A binder for this site on the hemerythrin HHE cation binding domain-containing protein of Litoreibacter faces a mixed chemical problem. The largely helical surface places aliphatic side chains, which favor burial, beside arginines and carboxylates, which are costly to strip of water without a polar partner. All structures and outcomes described here are computed, not measured.

The target sequence is: MTGSHRRIGYFHSARELGNPLDFLVEDNTRERGICDLLDQIAQSAAPEAADVTTVITYLKEELPLHLQDENEDLVPLMRLRCKAEDRIDDVITRLHSNHGHAMVDLPAIVSLLGKATPMSQRTRRMIRNFASHARSHISVENAILLPIARVRLKANDLDKMRRHMLERRGLHRVIG

The starting binder, a 63-residue minibinder, is: SKKGLSDEEKEENKEMIKLAARTFKLYAPYLIEEGKENGEDPDSVLEKIKDQFQALVDFVNSV

Binder helix 1 runs from target Arg94 past Ile144 to Val151, while helix 2 lies along the target stretch from Ser132 to Ala143. Each trial is compared with the reference, the best design up to that point. Residues belong to the binder unless assigned to the target.

The first trial changes alanine 20 to glutamine and phenylalanine 59 to glutamine. Provided both are present, the binder's hold is predicted to loosen greatly. Ala20 sits against target Ile144, and Phe59 covers target Ser132, Arg135 and Ser136. The variant has no reliable pose, but polar amides plausibly suit one or both packing sites poorly.

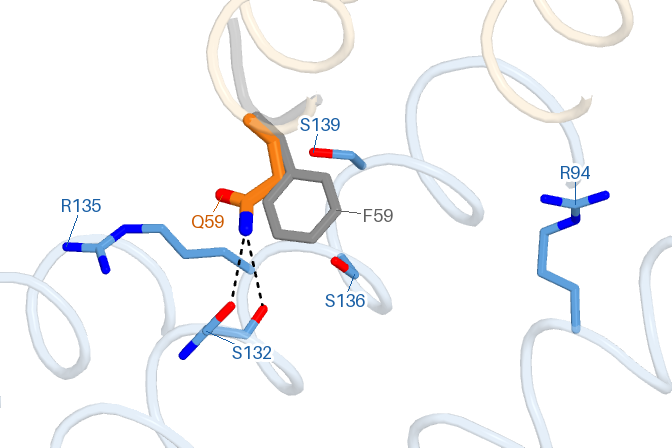
Phenylalanine 59 to glutamine near target Ser132, Arg135 and Ser136, with the old side chain gray, the new one orange and target residues blue. Here and below, any dashes link polar atoms that lie close in one sampled model; the text goes by what most predictions agree on, which may be fewer bonds.

The predicted verdict on arginine 22 to alanine with glutamate 34 to valine is reduced binding. In the reference, Arg22 hydrogen-bonds to the backbone of target Glu85, and Glu34 rests against target Arg150. Alanine cannot make that bond, although the uncertain pose leaves the cause open.

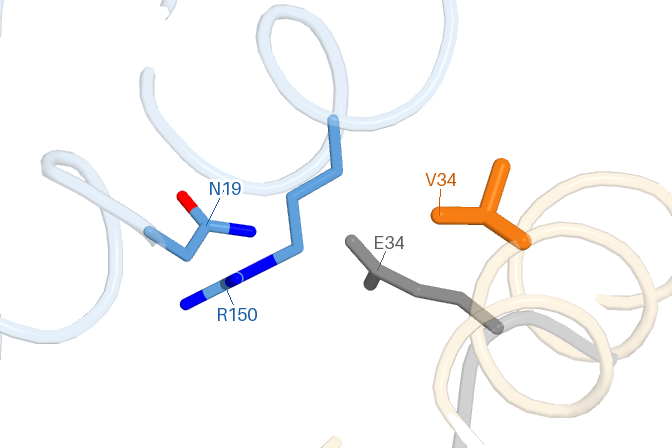
Glutamate 34 to valine, with target Asn19 and Arg150.

Carrying leucine 19 to arginine and leucine 56 to methionine, the modelled complex appears about as stable as the reference. Leu19 packs against target Arg87, Val91 and Ile144. Arginine gives up Val91 but forms a salt bridge with target Asp90 and hydrogen-bonds to the nearby backbone, while Met56 trades target Ala143 for Val140. Gains and losses may cancel, and neither mutation is kept.

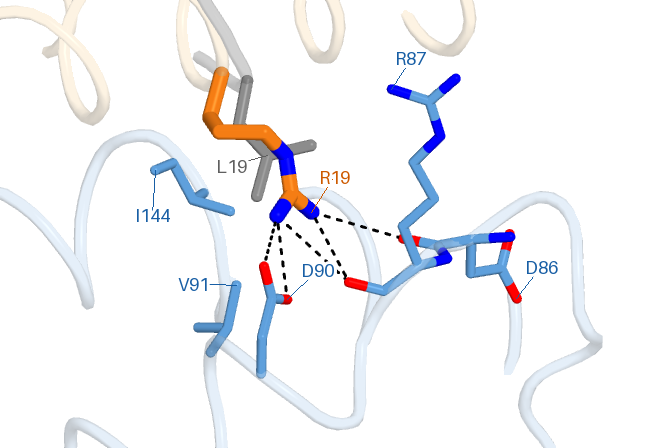
Leucine 19 to arginine among target Arg87, Asp90, Val91 and Ile144.

Provided threonine 23 to valine and alanine 55 to isoleucine are present, the hold is expected to tighten. Thr23 only grazes the hydrophobic patch, whereas valine, with a methyl in place of the hydroxyl, settles against target Pro147 and Ile148. On helix 2, Ile55 packs against target Arg32, which alanine scarcely reaches. Either added nonpolar contact could account for the gain, and both mutations enter the reference.

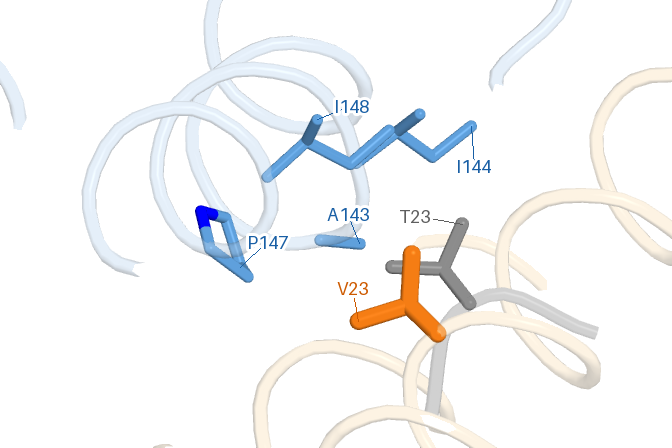
Threonine 23 to valine beside target Ile144, Pro147 and Ile148.

The computed verdict on arginine 22 to lysine is essentially unchanged binding. Lysine loses the packing and salt bridge with target Glu85 but retains the backbone hydrogen bond, suggesting that either long, basic side chain can serve. Arginine stays.

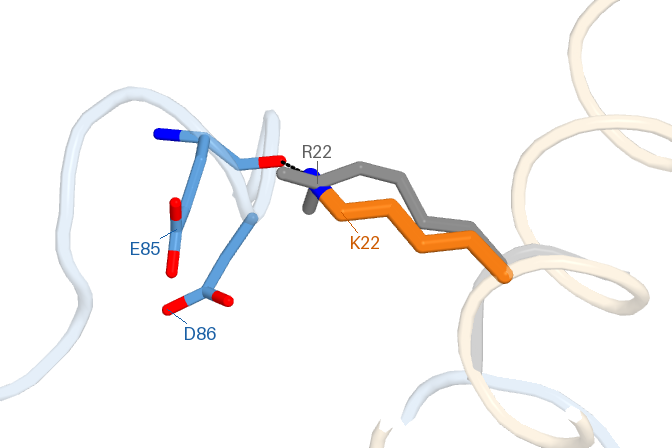
Arginine 22 to lysine, with target Glu85 and Asp86.

Carrying leucine 31 to arginine, the complex is predicted to be less stable than the reference. Leucine lies against target Arg150 and Val151. Arginine abandons the valine and brings positive charge close to Arg150, so repulsion probably compounds the lost packing.

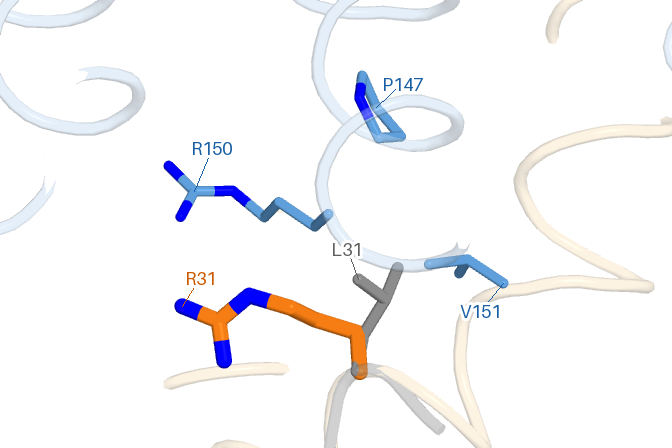
Leucine 31 to arginine near target Arg150 and Val151.

With leucine 19 to phenylalanine and leucine 56 to valine, the predicted hold loosens sharply. The leucines contact target Arg87 and Ile144, and target Ser139 and Ala143, respectively. No dependable pose emerges, so a poorly fitting ring cannot be distinguished from a valine too short to reach.

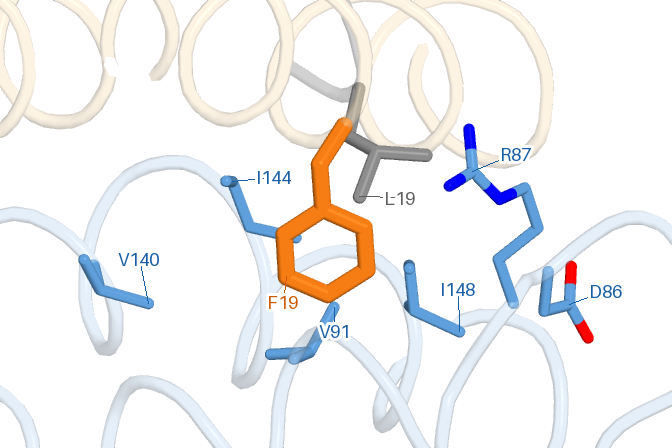
Leucine 19 to phenylalanine, laid onto the earlier design's pose, near target Arg87, Val91 and Ile144.

For valine 63 to glutamine, the predicted verdict is improved binding. The terminal valine has no persistent target contact, and glutamine merely brushes target Ser132, so the contacts do not explain the gain. Gln63 is carried forward.

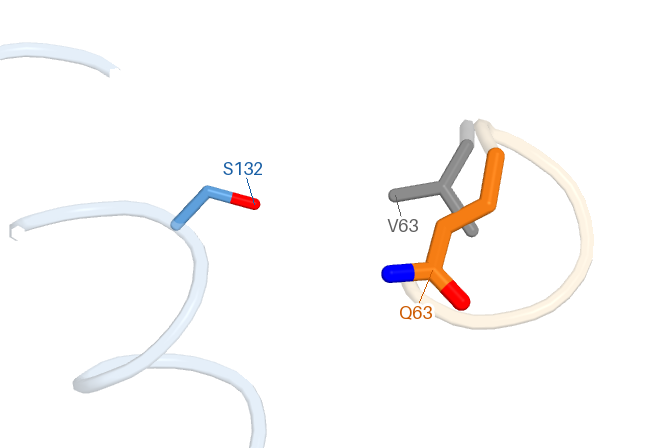
Valine 63 to glutamine, with target Ser132.

Carrying glutamate 15 to glutamine, the modelled complex appears as stable as the reference. A hydrogen bond to target Arg87 replaces the salt bridge, implying that the charge itself contributes little. Glutamate is retained.

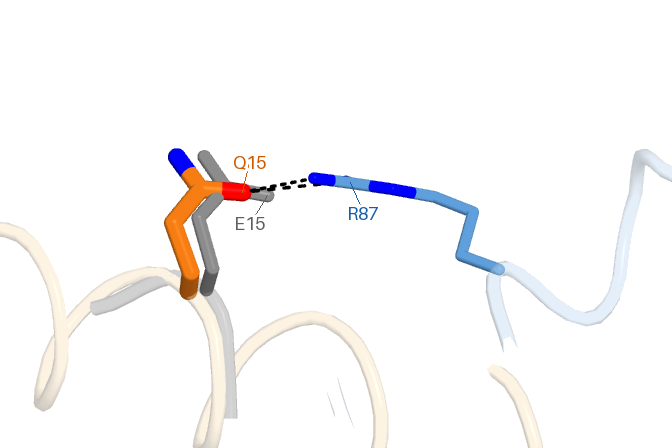
Glutamate 15 to glutamine facing target Arg87.

Provided valine 23 to phenylalanine is present, the hold is predicted to loosen greatly. Valine fits against target Ile144, Pro147 and Ile148, whereas the ring leaves Pro147 and reaches target Asp86. Arg22 and Phe59 also lose some packing. The site seems to need a compact side chain as well as a nonpolar one.

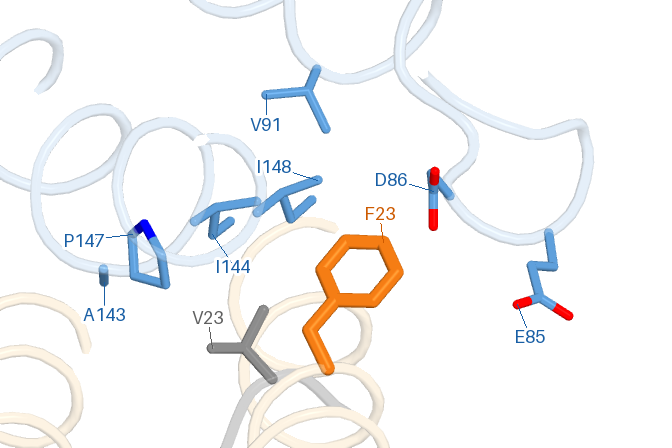
Valine 23 to phenylalanine among target Asp86, Ile144, Pro147 and Ile148.

The computed verdict on leucine 19 to phenylalanine with phenylalanine 59 to leucine is reduced binding. Phe19 adds contact with target Val91, but Leu59 keeps only target Ser136, losing Ser132 and Arg135. The Glu15 salt bridge and a Tyr27 hydrogen bond to target Arg152 also disappear. Either the new ring or the missing one could be responsible.

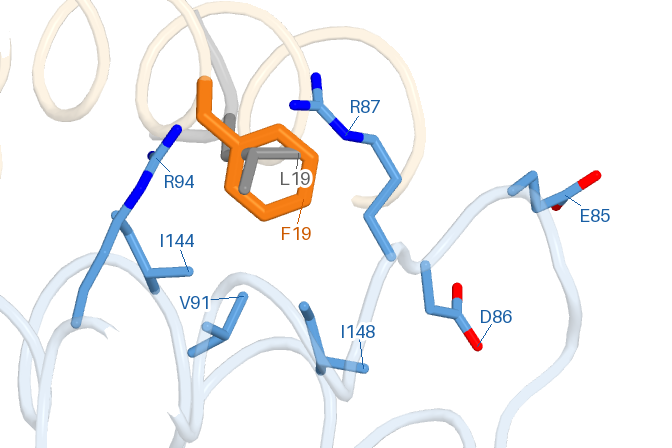
Leucine 19 to phenylalanine near target Arg87, Val91 and Ile144.

Carrying tyrosine 30 to tryptophan and glutamate 33 to lysine, the modelled complex appears far more stable than the reference. Tyrosine touches only target Val151, while the broader indole also covers target Arg150, a residue well suited to aromatic packing. The pose shifts, bringing Leu26 onto target Val151 and Tyr27 onto target Pro147. Position 33 has no lasting contact in either form, which points toward tryptophan without isolating it. Both mutations join the reference.

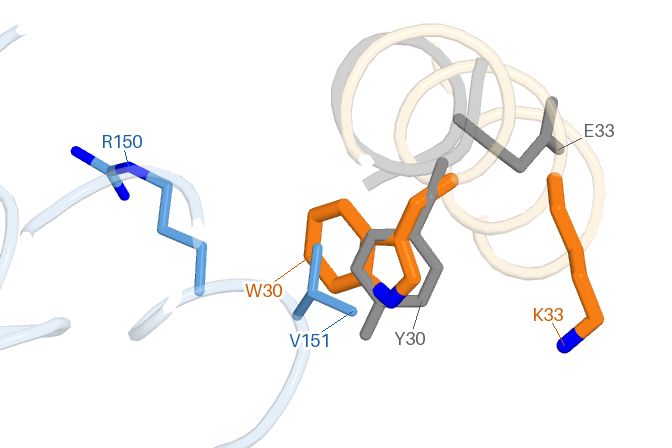
Tyrosine 30 to tryptophan and glutamate 33 to lysine, with target Arg150 and Val151.

With leucine 26 to tryptophan and tyrosine 27 to methionine, the expected hold is much looser. Leu26 contacts target Val151, and Tyr27 packs against target Pro147 and Arg150 while hydrogen-bonding to the latter. Methionine lacks both ring and hydroxyl, and tryptophan may crowd its neighbors, but the pose is too uncertain to decide.

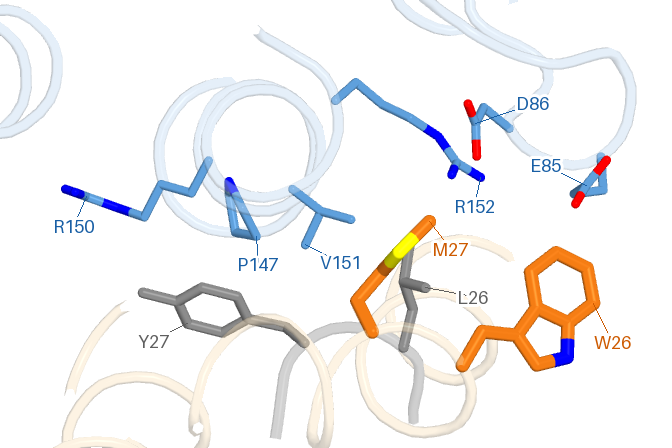
Leucine 26 to tryptophan and tyrosine 27 to methionine near target Pro147, Arg150 and Val151.

The predicted verdict on glutamine 52 to arginine is reduced binding. Both side chains hydrogen-bond to the backbone of target Asn142 and pack against target Pro147, so the contacts leave the loss unexplained. An added positive charge may be unwelcome on this arginine-rich surface.

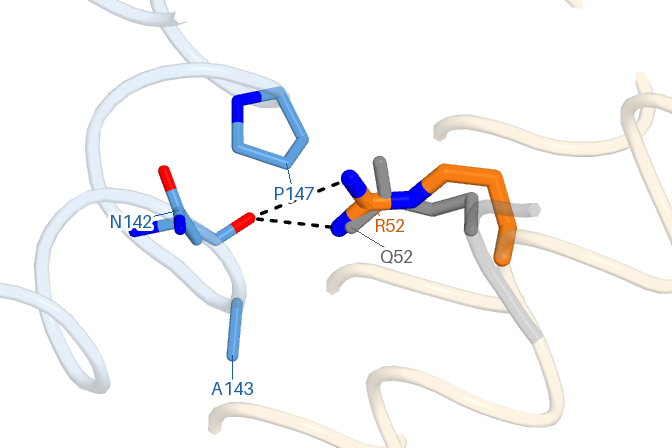
Glutamine 52 to arginine beside target Asn142, Ala143 and Pro147.

Carrying lysine 2 to glycine, the complex is computed to be about as stable as the reference. This loop lysine only skims target Ser136 and glycine makes no regular contact, so little seems to be lost. Lysine remains.

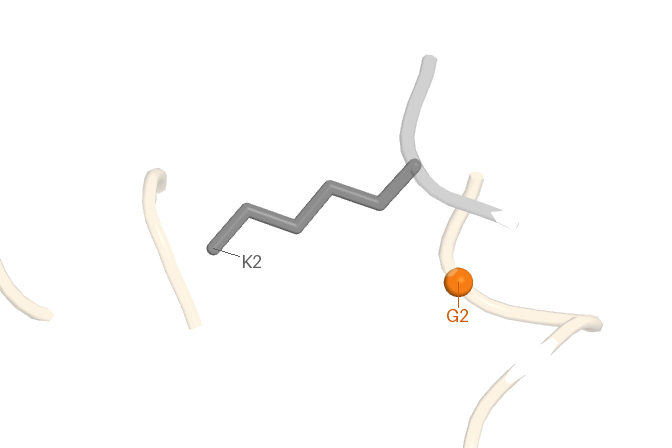
Lysine 2 to glycine, with the old binder laid onto the new pose and no target residue close enough to draw.

Provided leucine 19 to tryptophan and tryptophan 30 to tyrosine are present, the predicted hold loosens greatly. Trp19 adds target Arg87 and Val91 to leucine's contact with Ile144, but Tyr30 loses target Arg150. The pose moves, pulling Leu26 off target Val151 and Tyr27 off target Pro147. This reversal is consistent with a role for Trp30, though bulk at position 19 may also contribute.

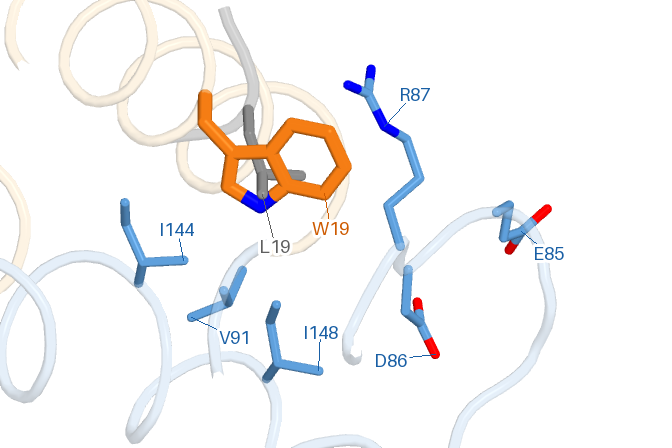
Leucine 19 to tryptophan near target Arg87, Val91 and Ile144.

The computed verdict on glutamate 15 to glutamine with glutamate 34 to glutamine is unchanged binding. The salt bridge with target Arg87 fades to a marginal contact, and position 34 is now clear of the target in either form. Neither charge appears essential, and the reference stands.

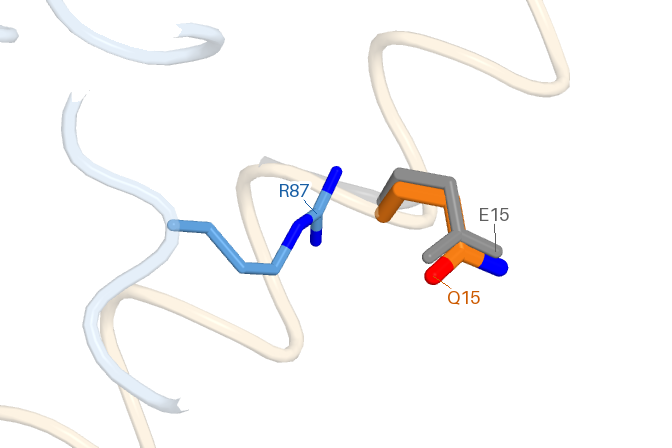
Glutamate 15 to glutamine, with target Arg87.

Carrying lysine 2 to tyrosine and methionine 16 to tyrosine, the modelled complex appears less stable than the reference. Tyr2 stays away from the target. Tyr16 adds a hydrogen bond to methionine's packing against target Arg94, but Asn13 loses its own bond to that arginine, Glu15 its salt bridge, and Ala20 its contact with target Ile144. The ring at position 16 may therefore displace more than it supplies.

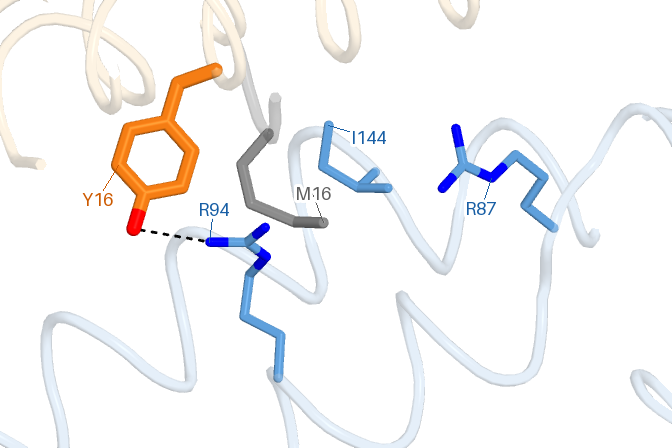
Methionine 16 to tyrosine among target Arg87, Arg94 and Ile144.

With glutamate 15 to glutamine and arginine 22 to alanine, the hold is predicted to loosen greatly, and no credible pose results. Since Gln15 is tolerated in other trials, suspicion falls on Ala22 or the combination. Yet Arg22's only notable interaction in the reference is an unfavorable proximity to target Arg87, so the contacts do not reveal its value.

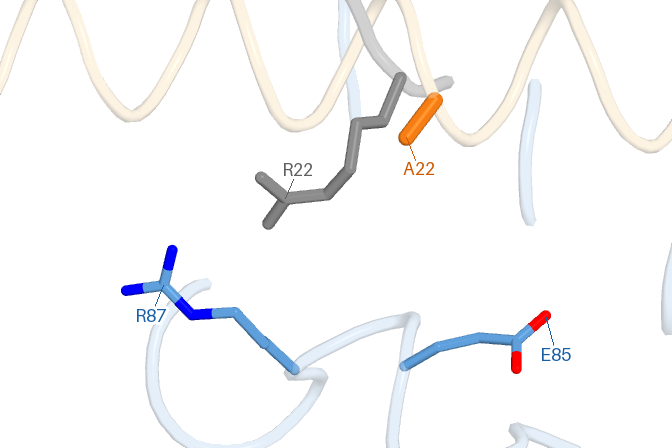
Arginine 22 to alanine, laid onto the earlier design's pose, with target Glu85 and Arg87.

The best design overall carries Val23, Trp30, Lys33, Ile55 and Gln63. It has a confidently modelled interface and is predicted to bind far better than the start.

Its sequence is: SKKGLSDEEKEENKEMIKLAARVFKLYAPWLIKEGKENGEDPDSVLEKIKDQFQILVDFVNSQ

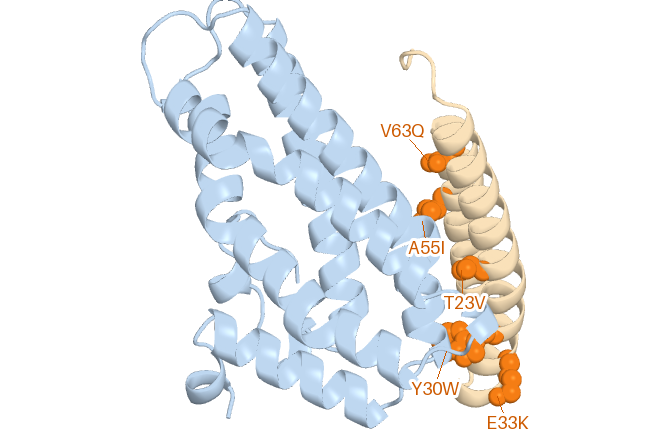
The whole final complex, with the target pale blue, the binder pale orange and side chains that differ from the start as orange spheres.

The predictions favor a binder that covers the target's hydrophobic run of Ile144, Pro147, Ile148 and Val151 with side chains of matched size. On helix 1, this means leucine at 19 and 26, alanine at 20 and compact valine at 23, with Tyr27 and Trp30 presenting aromatic surfaces to target Arg150. On helix 2, Ile55 and Phe59 supply packing around target Ala143 in the final pose, and neutral Gln52 bonds to the target backbone. At the polar edge, Asn13, Met16 and Gln63 meet target Arg94, and position 22 appears to prefer a long, basic residue. Lys2 and the charges at 15 and 34 seem dispensable.

The predictions disfavor phenylalanine at 23 and arginine at 31 or 52, each tested alone. Less certainly, because they occur only in paired mutations, they argue against aromatic rings at 16 or 19, alanine at 22, and removal of the rings at 27 or 59.